Student: The target is bacterial dTDP-4-dehydrorhamnose 3,5-epimerase: MIFHDTPLAGAHLVELEKRGDDRGFFARFYCQREFEAAGLNPIFVQLNNSLTVQRGTLRGMHYQLPPAAEVKVVRCIQGALYDVIADLRPQSPTYGQWFGAELSAENRLMMYVPQGFCHGFVTLTDNAEALYMSSAFYSPDHERGIRYDDPWLGIEWPVELKELSEKDQRWPRYDPRSPDTKTLRDLP

The starting nanobody is: QVQLQESGGGLVQAGDSLRLSCAASGRTFSNYAMGWFRQAPGKEREFVAASGVLTYYADSVKGRFTISRNNAKNTVYLQMNSLKPEDTAVYYCVAALGAWPNGDTLPGNLKYWGQGTQVTVSS

Folding the sequences together gives this model.
């Protein structure tokens, strides 16, 4: 795998190294040794698959607090989505900045999302499927979110939003003075 | 809202070099994949190069053209070497949300285009 730096500290776009011929290709999209050699989290404890039927559906922006903070590796295995991350670590040189990229079945790119980031996406096609790995188990007590249109983050979405859950509509705007922000200060 | 202003076009001879610049105005320049398209007389616009986290080139320009960017100056560049008459076109700077590895599919829905700069390569 090739790990491309993004504008956000510690976040990467992951490119597959394809091996193949006229029949097609083989590529690893996870390797514990390659992640470890790159200085990235080598251990994932949950793998999830989601299907989103309608184009223009938003999911996010989600994160979990320590000790349940997540590293995520996100892939689109059918269709396309615009994947967005934002750095919520107060000590980071990229605190409060966001980055987005198209992930698709065609480009096979993956997003490596460090702990202390929030994550979400909007679907660019019907029947988009996300496959992602997490370094932590789902923890309802540590689950947090930020509203998709939070003015401090200033995320721009490339398509008109057509659908999102009631839960995702009810996330608060980001508050840098929240006690939750203190728990993120120690994340590397 | 991103506004794009190209410069550096002109008339040159085959084999010459030319450098195009595109100045962008906008709060989130680093959030965009920046690229160049061109349109020759009587032809459709075609992809030339894109620079985001990954960099892509059209086959017709690989090895001759180099895209680069300076985020501090909000500027993207296209260095064009070994120019050919078939490179004659209006060159457009483009900013889009999203990136893709093959250059064929800039995400279609939120794009900004410059006014274009003419490049003419005489034999």
């Amino acid at each position: 795998m090739i790990f491309h730096d993004t504008p956000l500290a510690g976040a990467h776009l992951v490119e597959l190294e394809k091996r193949g011929d006229d029949r097609g290709f083989f590529a690893r999209f996870y390797c514990q040794r390659e992640f470890e050699a790159a200085g990235l989290n080598p251990i994932f404890v949950q793998l999830n698959n989601s299907l989103t039927v309608q184009r223009g559906t938003l999911r996010g922006m989600h994160y979990q607090l320590p000790p349940a903070a997540e590293v995520k590796v996100v892939r689109c295995i059918q269709g396309a989505l615009y994947d967005v991350i934002a750095d919520l670590r107060p000590q980071s040189p990229t605190y409060g900045q966001w980055f987005g990229a198209e992930l698709s079945a065609e480009n096979r790119l993956m997003m490596y999302v460090p702990q202390g980031f929030c994550h979400g996406f909007v679907t660019l096609t019907d029947n988009a499927e996300a496959l992602y790995m997490s370094s932590a188990f789902y923890s309802p007590d540590h689950e947090r979110g930020i509203r998709y249109d939070d003015p401090w983050l200033g995320i721009e979405w490339p398509v008109e939003l057509k659908e999102l859950s009631e839960k995702d509509q009810r996330w608060p705007r980001y508050d840098p003075r929240s006690p939750d922000t203190k728990t993120l200060r120690d994340l590397p | 809202q991103v506004q794009l202003q190209e410069s550096g076009g002109g008339l040159v001879q085959a084999g010459d070099s030319l450098r195009l610049s595109c100045a962008a105005s906008g709060r989130t320049f680093s959030n965009y994949a920046m690229g160049w398209f061109r349109q020759a007389p009587g032809k459709e616009r075609e992809f030339v190069a894109a620079s985001g986290v990954l960099t892509y080139y059209a086959d017709s320009v690989k090895g001759r053209f180099t895209i680069s960017r300076n985020n501090a100056k909000n500027t993207v560049y296209l260095q064009m070497n070994s120019l050919k008459p078939e490179d004659t076109a209006v060159y457009y700077c483009v900013a889009a949300l999203g990136a893709w590895p093959n250059g064929d599919t800039l995400p279609g829905n939120l794009k900004y285009w410059g006014q274009g700069t003419q490049v003419t390569v005489s034999s």

All structures and changes in binding here are computed predictions, not laboratory measurements.

Numbering each chain sequentially, how does the mutant N31V/V53N/N102I/N109Y fare?

Tutor: The modelled interface deteriorates, and the nanobody sits differently. In CDR1, N31 hydrogen-bonds to the backbone of target W98, whereas V31 lies against target E15. In CDR2, V53 leaves target H4, T6, L13 and F99, and N53 meets target A80 and E102. In CDR3, I102 stays marginal and Y109 reaches target P7 and F99. Asparagine may suit the largely nonpolar valine site poorly, but no substitution is isolated.

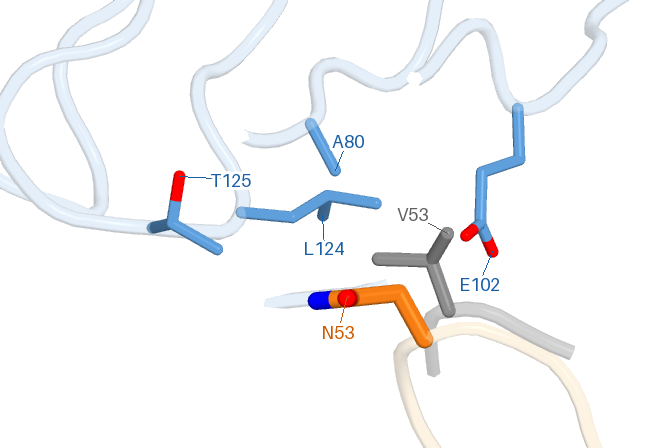
V53N with the binders overlaid, showing the old side chain in gray, the new in orange, and target A80, E102, L124 and T125 in blue. Dashes in these pictures mark polar contacts in a single prediction; the description keeps to bonds found in a majority of the models.

Student: What about N31L/L54E/P101G/G103I?

Tutor: This mutant is expected to be a far weaker binder, so the starting design remains the current lead. In a different pose, L31 trades target W98 for E15 and N107. The binder's L54 rests against target H4 and L109, while E54 forms a salt bridge with target R55. Binder positions 101 and 103 make no lasting contact either way. A new salt bridge need not make up for abandoned contacts.

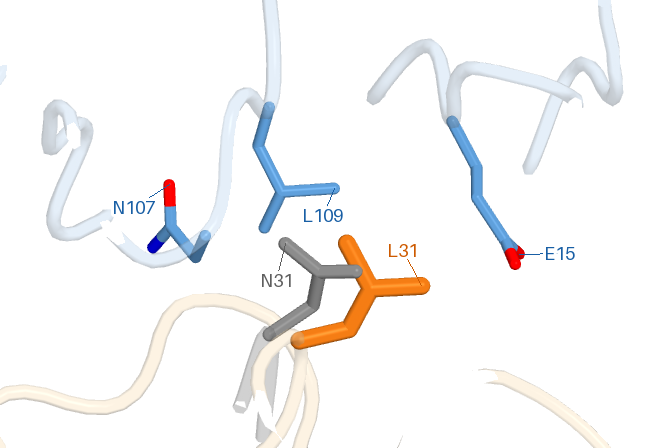
N31L with the binders overlaid, beside target E15, N107 and L109.

Student: And T28S, in CDR1?

Tutor: It is predicted to be neutral and is not kept. Serine retains a hydroxyl but loses threonine's hydrogen bond to target E156, and the bond from binder N31 to target W98 also goes. Neither seems essential in this design.

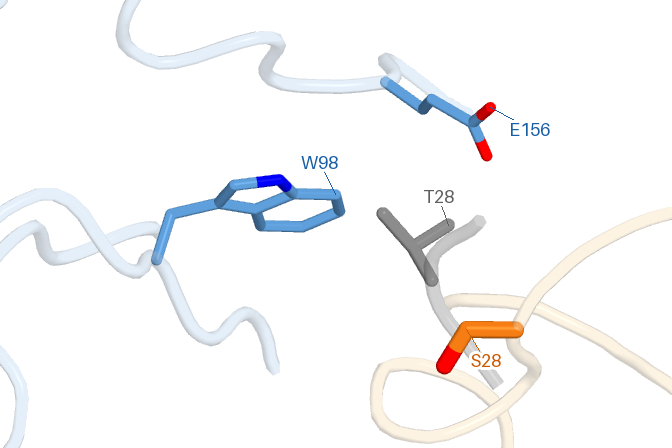
T28S with target W98 and E156.

Student: What does A99L do in CDR3?

Tutor: The calculation is indifferent, so alanine stays. Either side chain only grazes target E102. The pose shifts, bringing binder S30 against target P7, binder Y32 against target E156, and the backbone of binder L97 into a hydrogen bond with target Y82, yet these contacts bring no net gain.

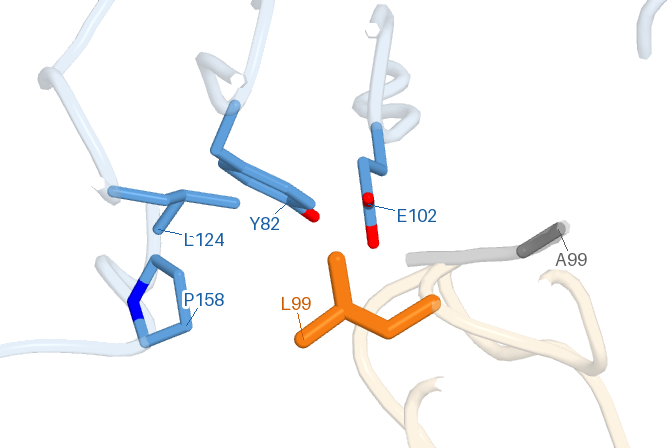
A99L with target Y82, E102, L124 and P158.

Student: How about G98A, next door?

Tutor: The modelled interface improves, and this becomes the current lead. Like glycine, A98 only brushes target Y82 and E102, but binder Y32 now leans on target E156 and the binder's L97 backbone bonds to target Y82. A99L gains those contacts too, without benefit, so they cannot be the whole explanation. Alanine may help by restricting a flexible loop.

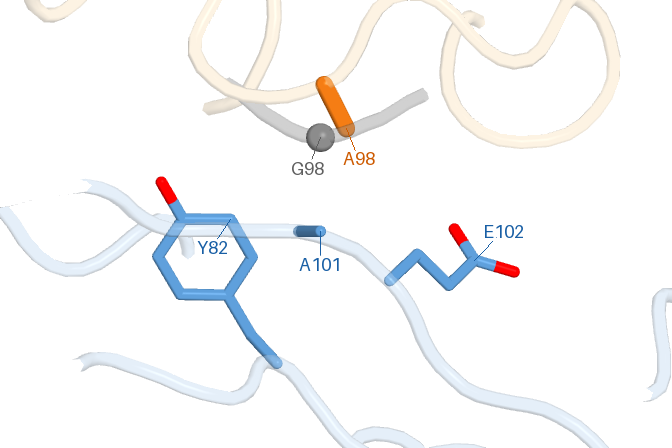
G98A with target Y82, A101 and E102.

Student: What happens with N31R?

Tutor: It is predicted to be harmless, without being helpful, and is not adopted. Arginine still lies against target W98 but lacks asparagine's hydrogen bond to that residue's backbone. The site appears to have room for a longer side chain.

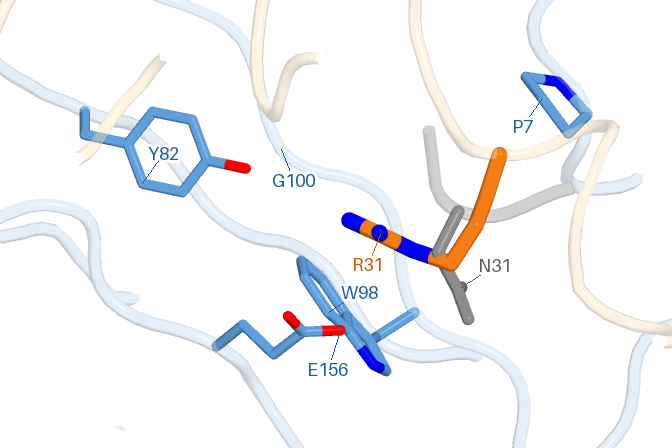
N31R with target P7, Y82, W98, G100 and E156.

Student: And the combination N31R/L54F/A96G/W100F?

Tutor: The calculation favors it, and all four substitutions join G98A in the current lead. Here R31 both rests on target W98 and bonds to its backbone. F54 keeps leucine's partners, target H4 and L109, offering them a broader, aromatic surface. In CDR3, position 96 has no stable contact before or after, and F100 gives up tryptophan's contact with target N107. Elsewhere, binder Y112 settles against target E156, while binder V53 loses target T6. This mutant alone cannot show which substitution deserves the credit.

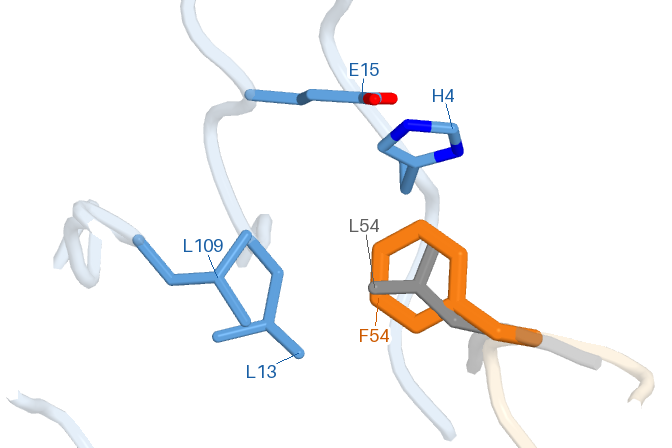
L54F with target H4, L13, E15 and L109.

Student: What if R31E reverses the charge there?

Tutor: That is predicted to be strongly deleterious. The contacts with target W98 vanish, and the nanobody adopts another pose, with E31 forming salt bridges to target K18 and R108. Glutamate's side chain cannot donate a hydrogen bond to a backbone carbonyl, and it may be repelled by nearby target E156. Arginine stays.

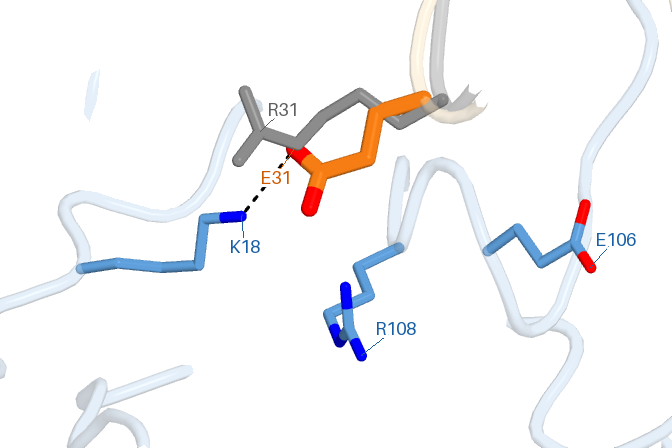
R31E with the binders overlaid, beside target K18, E106 and R108.

Student: How does Y32N, also in CDR1, compare?

Tutor: A much weaker binder is expected. Y32 lays its ring against target E156 and hydrogen-bonds to it, and asparagine is probably too short to do both. The mutant cannot be placed reliably on the target, so its contacts are unknown.

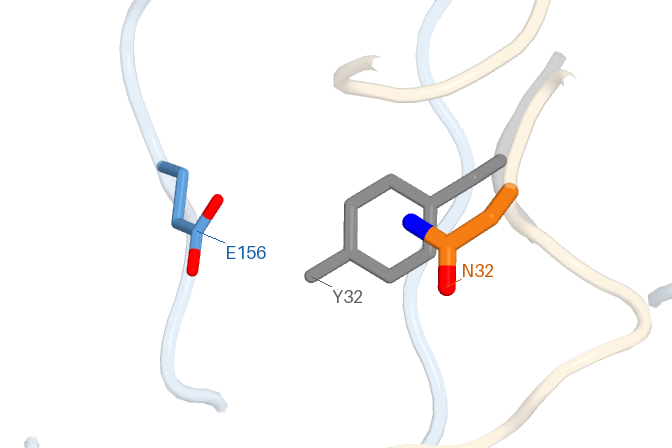
Y32N with target E156.

Student: What comes of Y32H/V53S/P107Y/G108I?

Tutor: It is heavily disfavored by the calculation, and no dependable arrangement emerges. The substitutions remove both the tyrosine that holds target E156 and the valine that sits on target H4, L13 and F99. They also add bulk in CDR3, where P107 and G108 only skim target P158. Any of these could contribute.

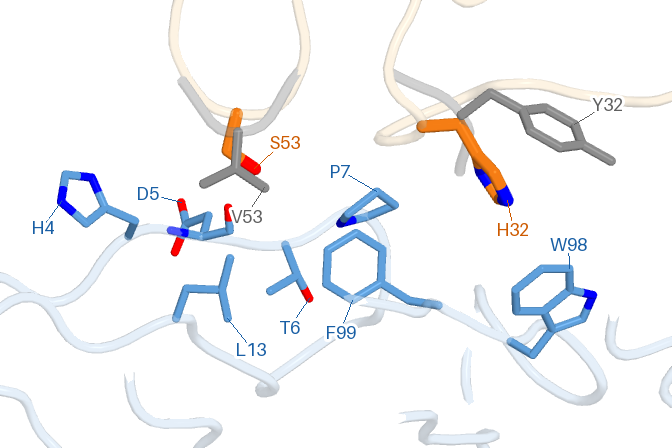
V53S and Y32H overlaid on the current lead's pose, with target residues including H4, L13, W98 and F99.

Student: And K111E, in CDR3?

Tutor: The modelled interface deteriorates sharply. K111 forms a salt bridge with target E156, and the mutant has no trustworthy pose. The likely reason is that glutamate turns an attraction into a repulsion between two carboxylates.

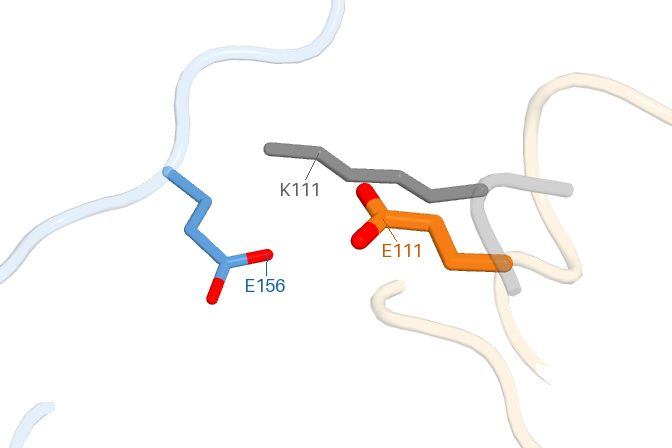
K111E with target E156.

Student: What is the prediction for Y32K/L97F/G108N/Y112I?

Tutor: It is predicted to be very harmful, leaving the current lead unchanged. Binder Y32 and Y112 both hydrogen-bond to target E156, while binder L97 fits against target Y82, E156 and P158; binder G108 is peripheral. Three partners of one glutamate change together, which plausibly explains the loss, but the mutant's placement is too uncertain to say more.

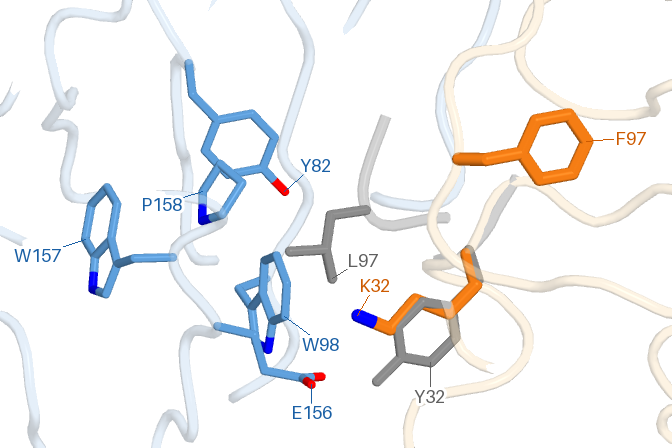
L97F and Y32K overlaid on the current lead's pose, with target Y82, W98, E156, W157 and P158.

Student: What does A33T do in CDR1?

Tutor: It is predicted to be beneficial and is carried into the current lead. Neither alanine nor threonine touches the target consistently, so the contacts do not explain the gain. The branched side chain might support the loop beside binder Y32, but that is conjecture.

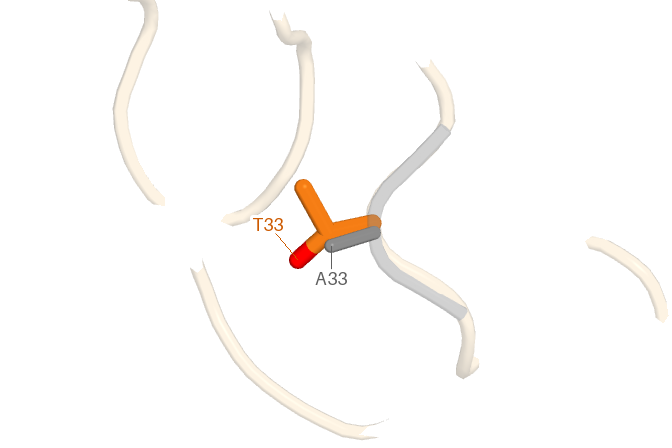
A33T, with no target residue near enough to be drawn.

Student: How about Y112N, in CDR3?

Tutor: The calculation strongly disfavors it. Tyrosine presses on target E156 and hydrogen-bonds to it, whereas asparagine finds no regular partner. The pose shifts, separating binder K111 from target E156, binder A98 from target Y82, and binder L106 from target L124. Binder D104 also approaches the like-charged target E106. The tyrosine thus seems to help position much of CDR3.

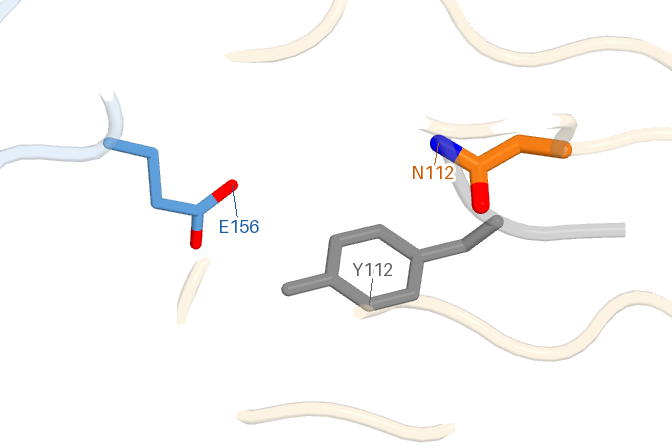
Y112N with target E156.

Student: What happens with A98G, restoring the original residue?

Tutor: This mutant is expected to be a weaker binder, so alanine is retained. In the current lead, A98 nestles against target Y82, while glycine makes only glancing contact with target Y82, G100 and A101. This agrees with G98A: the methyl group seems useful, whether through packing or loop stiffness.

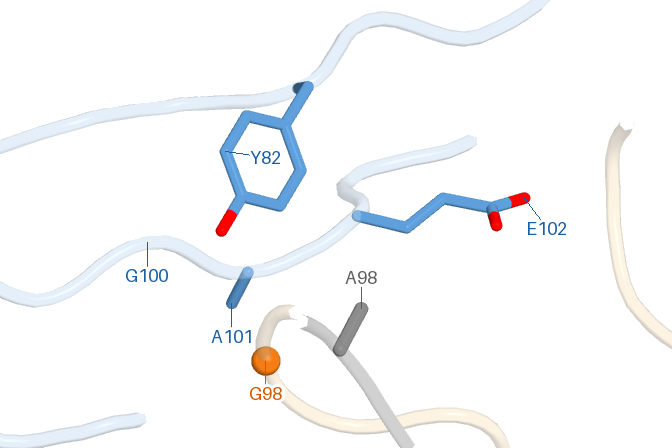
A98G with target Y82, G100, A101 and E102.

Student: And Y32H on its own?

Tutor: The modelled interface deteriorates greatly. Histidine scarcely reaches target E156, losing tyrosine's hydrogen bond and packing. Binder K111 loses its salt bridge too, and binder L106 leaves target L124. New contacts, including a salt bridge from binder R27 to target E156, do not compensate. Together with Y32N, this suggests that the position needs tyrosine's reach, which a shorter polar or aromatic side chain lacks.

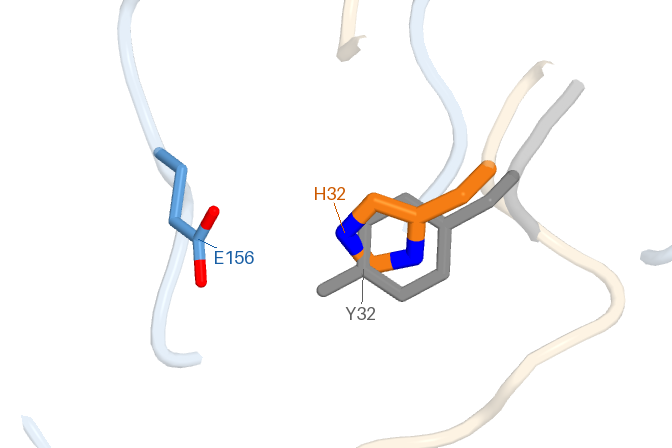
Y32H with target E156.

Student: What about going back to asparagine with R31N?

Tutor: It is predicted to be deleterious, and arginine stays. N31 preserves the hydrogen bond to the backbone of target W98 but no longer packs against that residue. Arginine's long side chain apparently helps when it supplies both interactions. That depends on context, since N31R is neutral in the earlier design, where it supplies only packing.

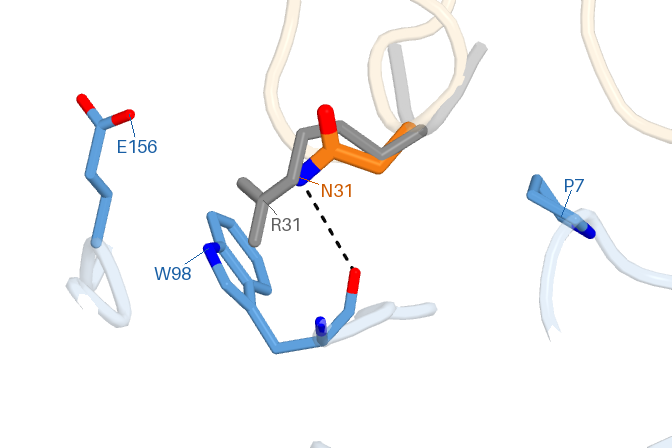
R31N with target P7, W98 and E156.

Student: Which design is best overall?

Tutor: The current lead, carrying N31R/A33T/L54F/A96G/G98A/W100F, has a confidently modelled interface and is expected to be a far stronger binder than the start. Its sequence is: QVQLQESGGGLVQAGDSLRLSCAASGRTFSRYTMGWFRQAPGKEREFVAASGVFTYYADSVKGRFTISRNNAKNTVYLQMNSLKPEDTAVYYCVAGLAAFPNGDTLPGNLKYWGQGTQVTVSS

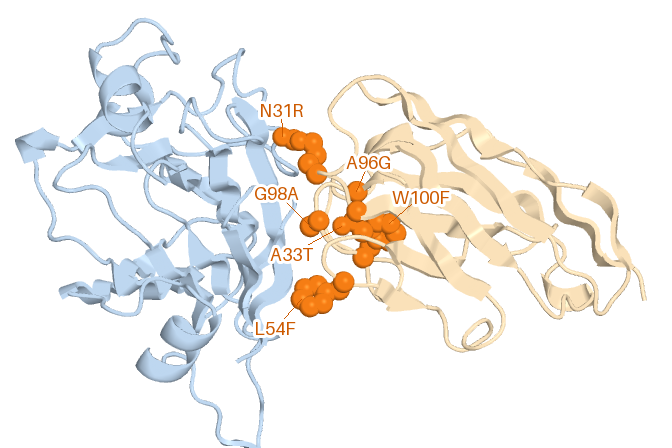
The whole final complex, with the target pale blue, the binder pale orange, and side chains that differ from the start as orange spheres.

Student: So what does this target want from a binder?

Tutor: Above all, the predictions favor surrounding target E156 with tyrosines at binder positions 32 and 112 and a positive lysine at 111. They also favor arginine at binder position 31, lying on target W98 and bonding to its backbone, and alanine at binder position 98 against target Y82.

Nonpolar side chains complete the modelled interface: binder V53 on target H4, L13 and F99, binder F54 on target H4 and L109, binder L97 on target Y82 and P158, and binder L106 on target L124 and P158. Their individual importance is less certain, because none is changed alone. Threonine at binder position 33 is favored without a direct contact.

The calculation disfavors negative charge at binder positions 31 and 111, glycine at 98, and shorter replacements for either tyrosine, even when new salt bridges appear elsewhere.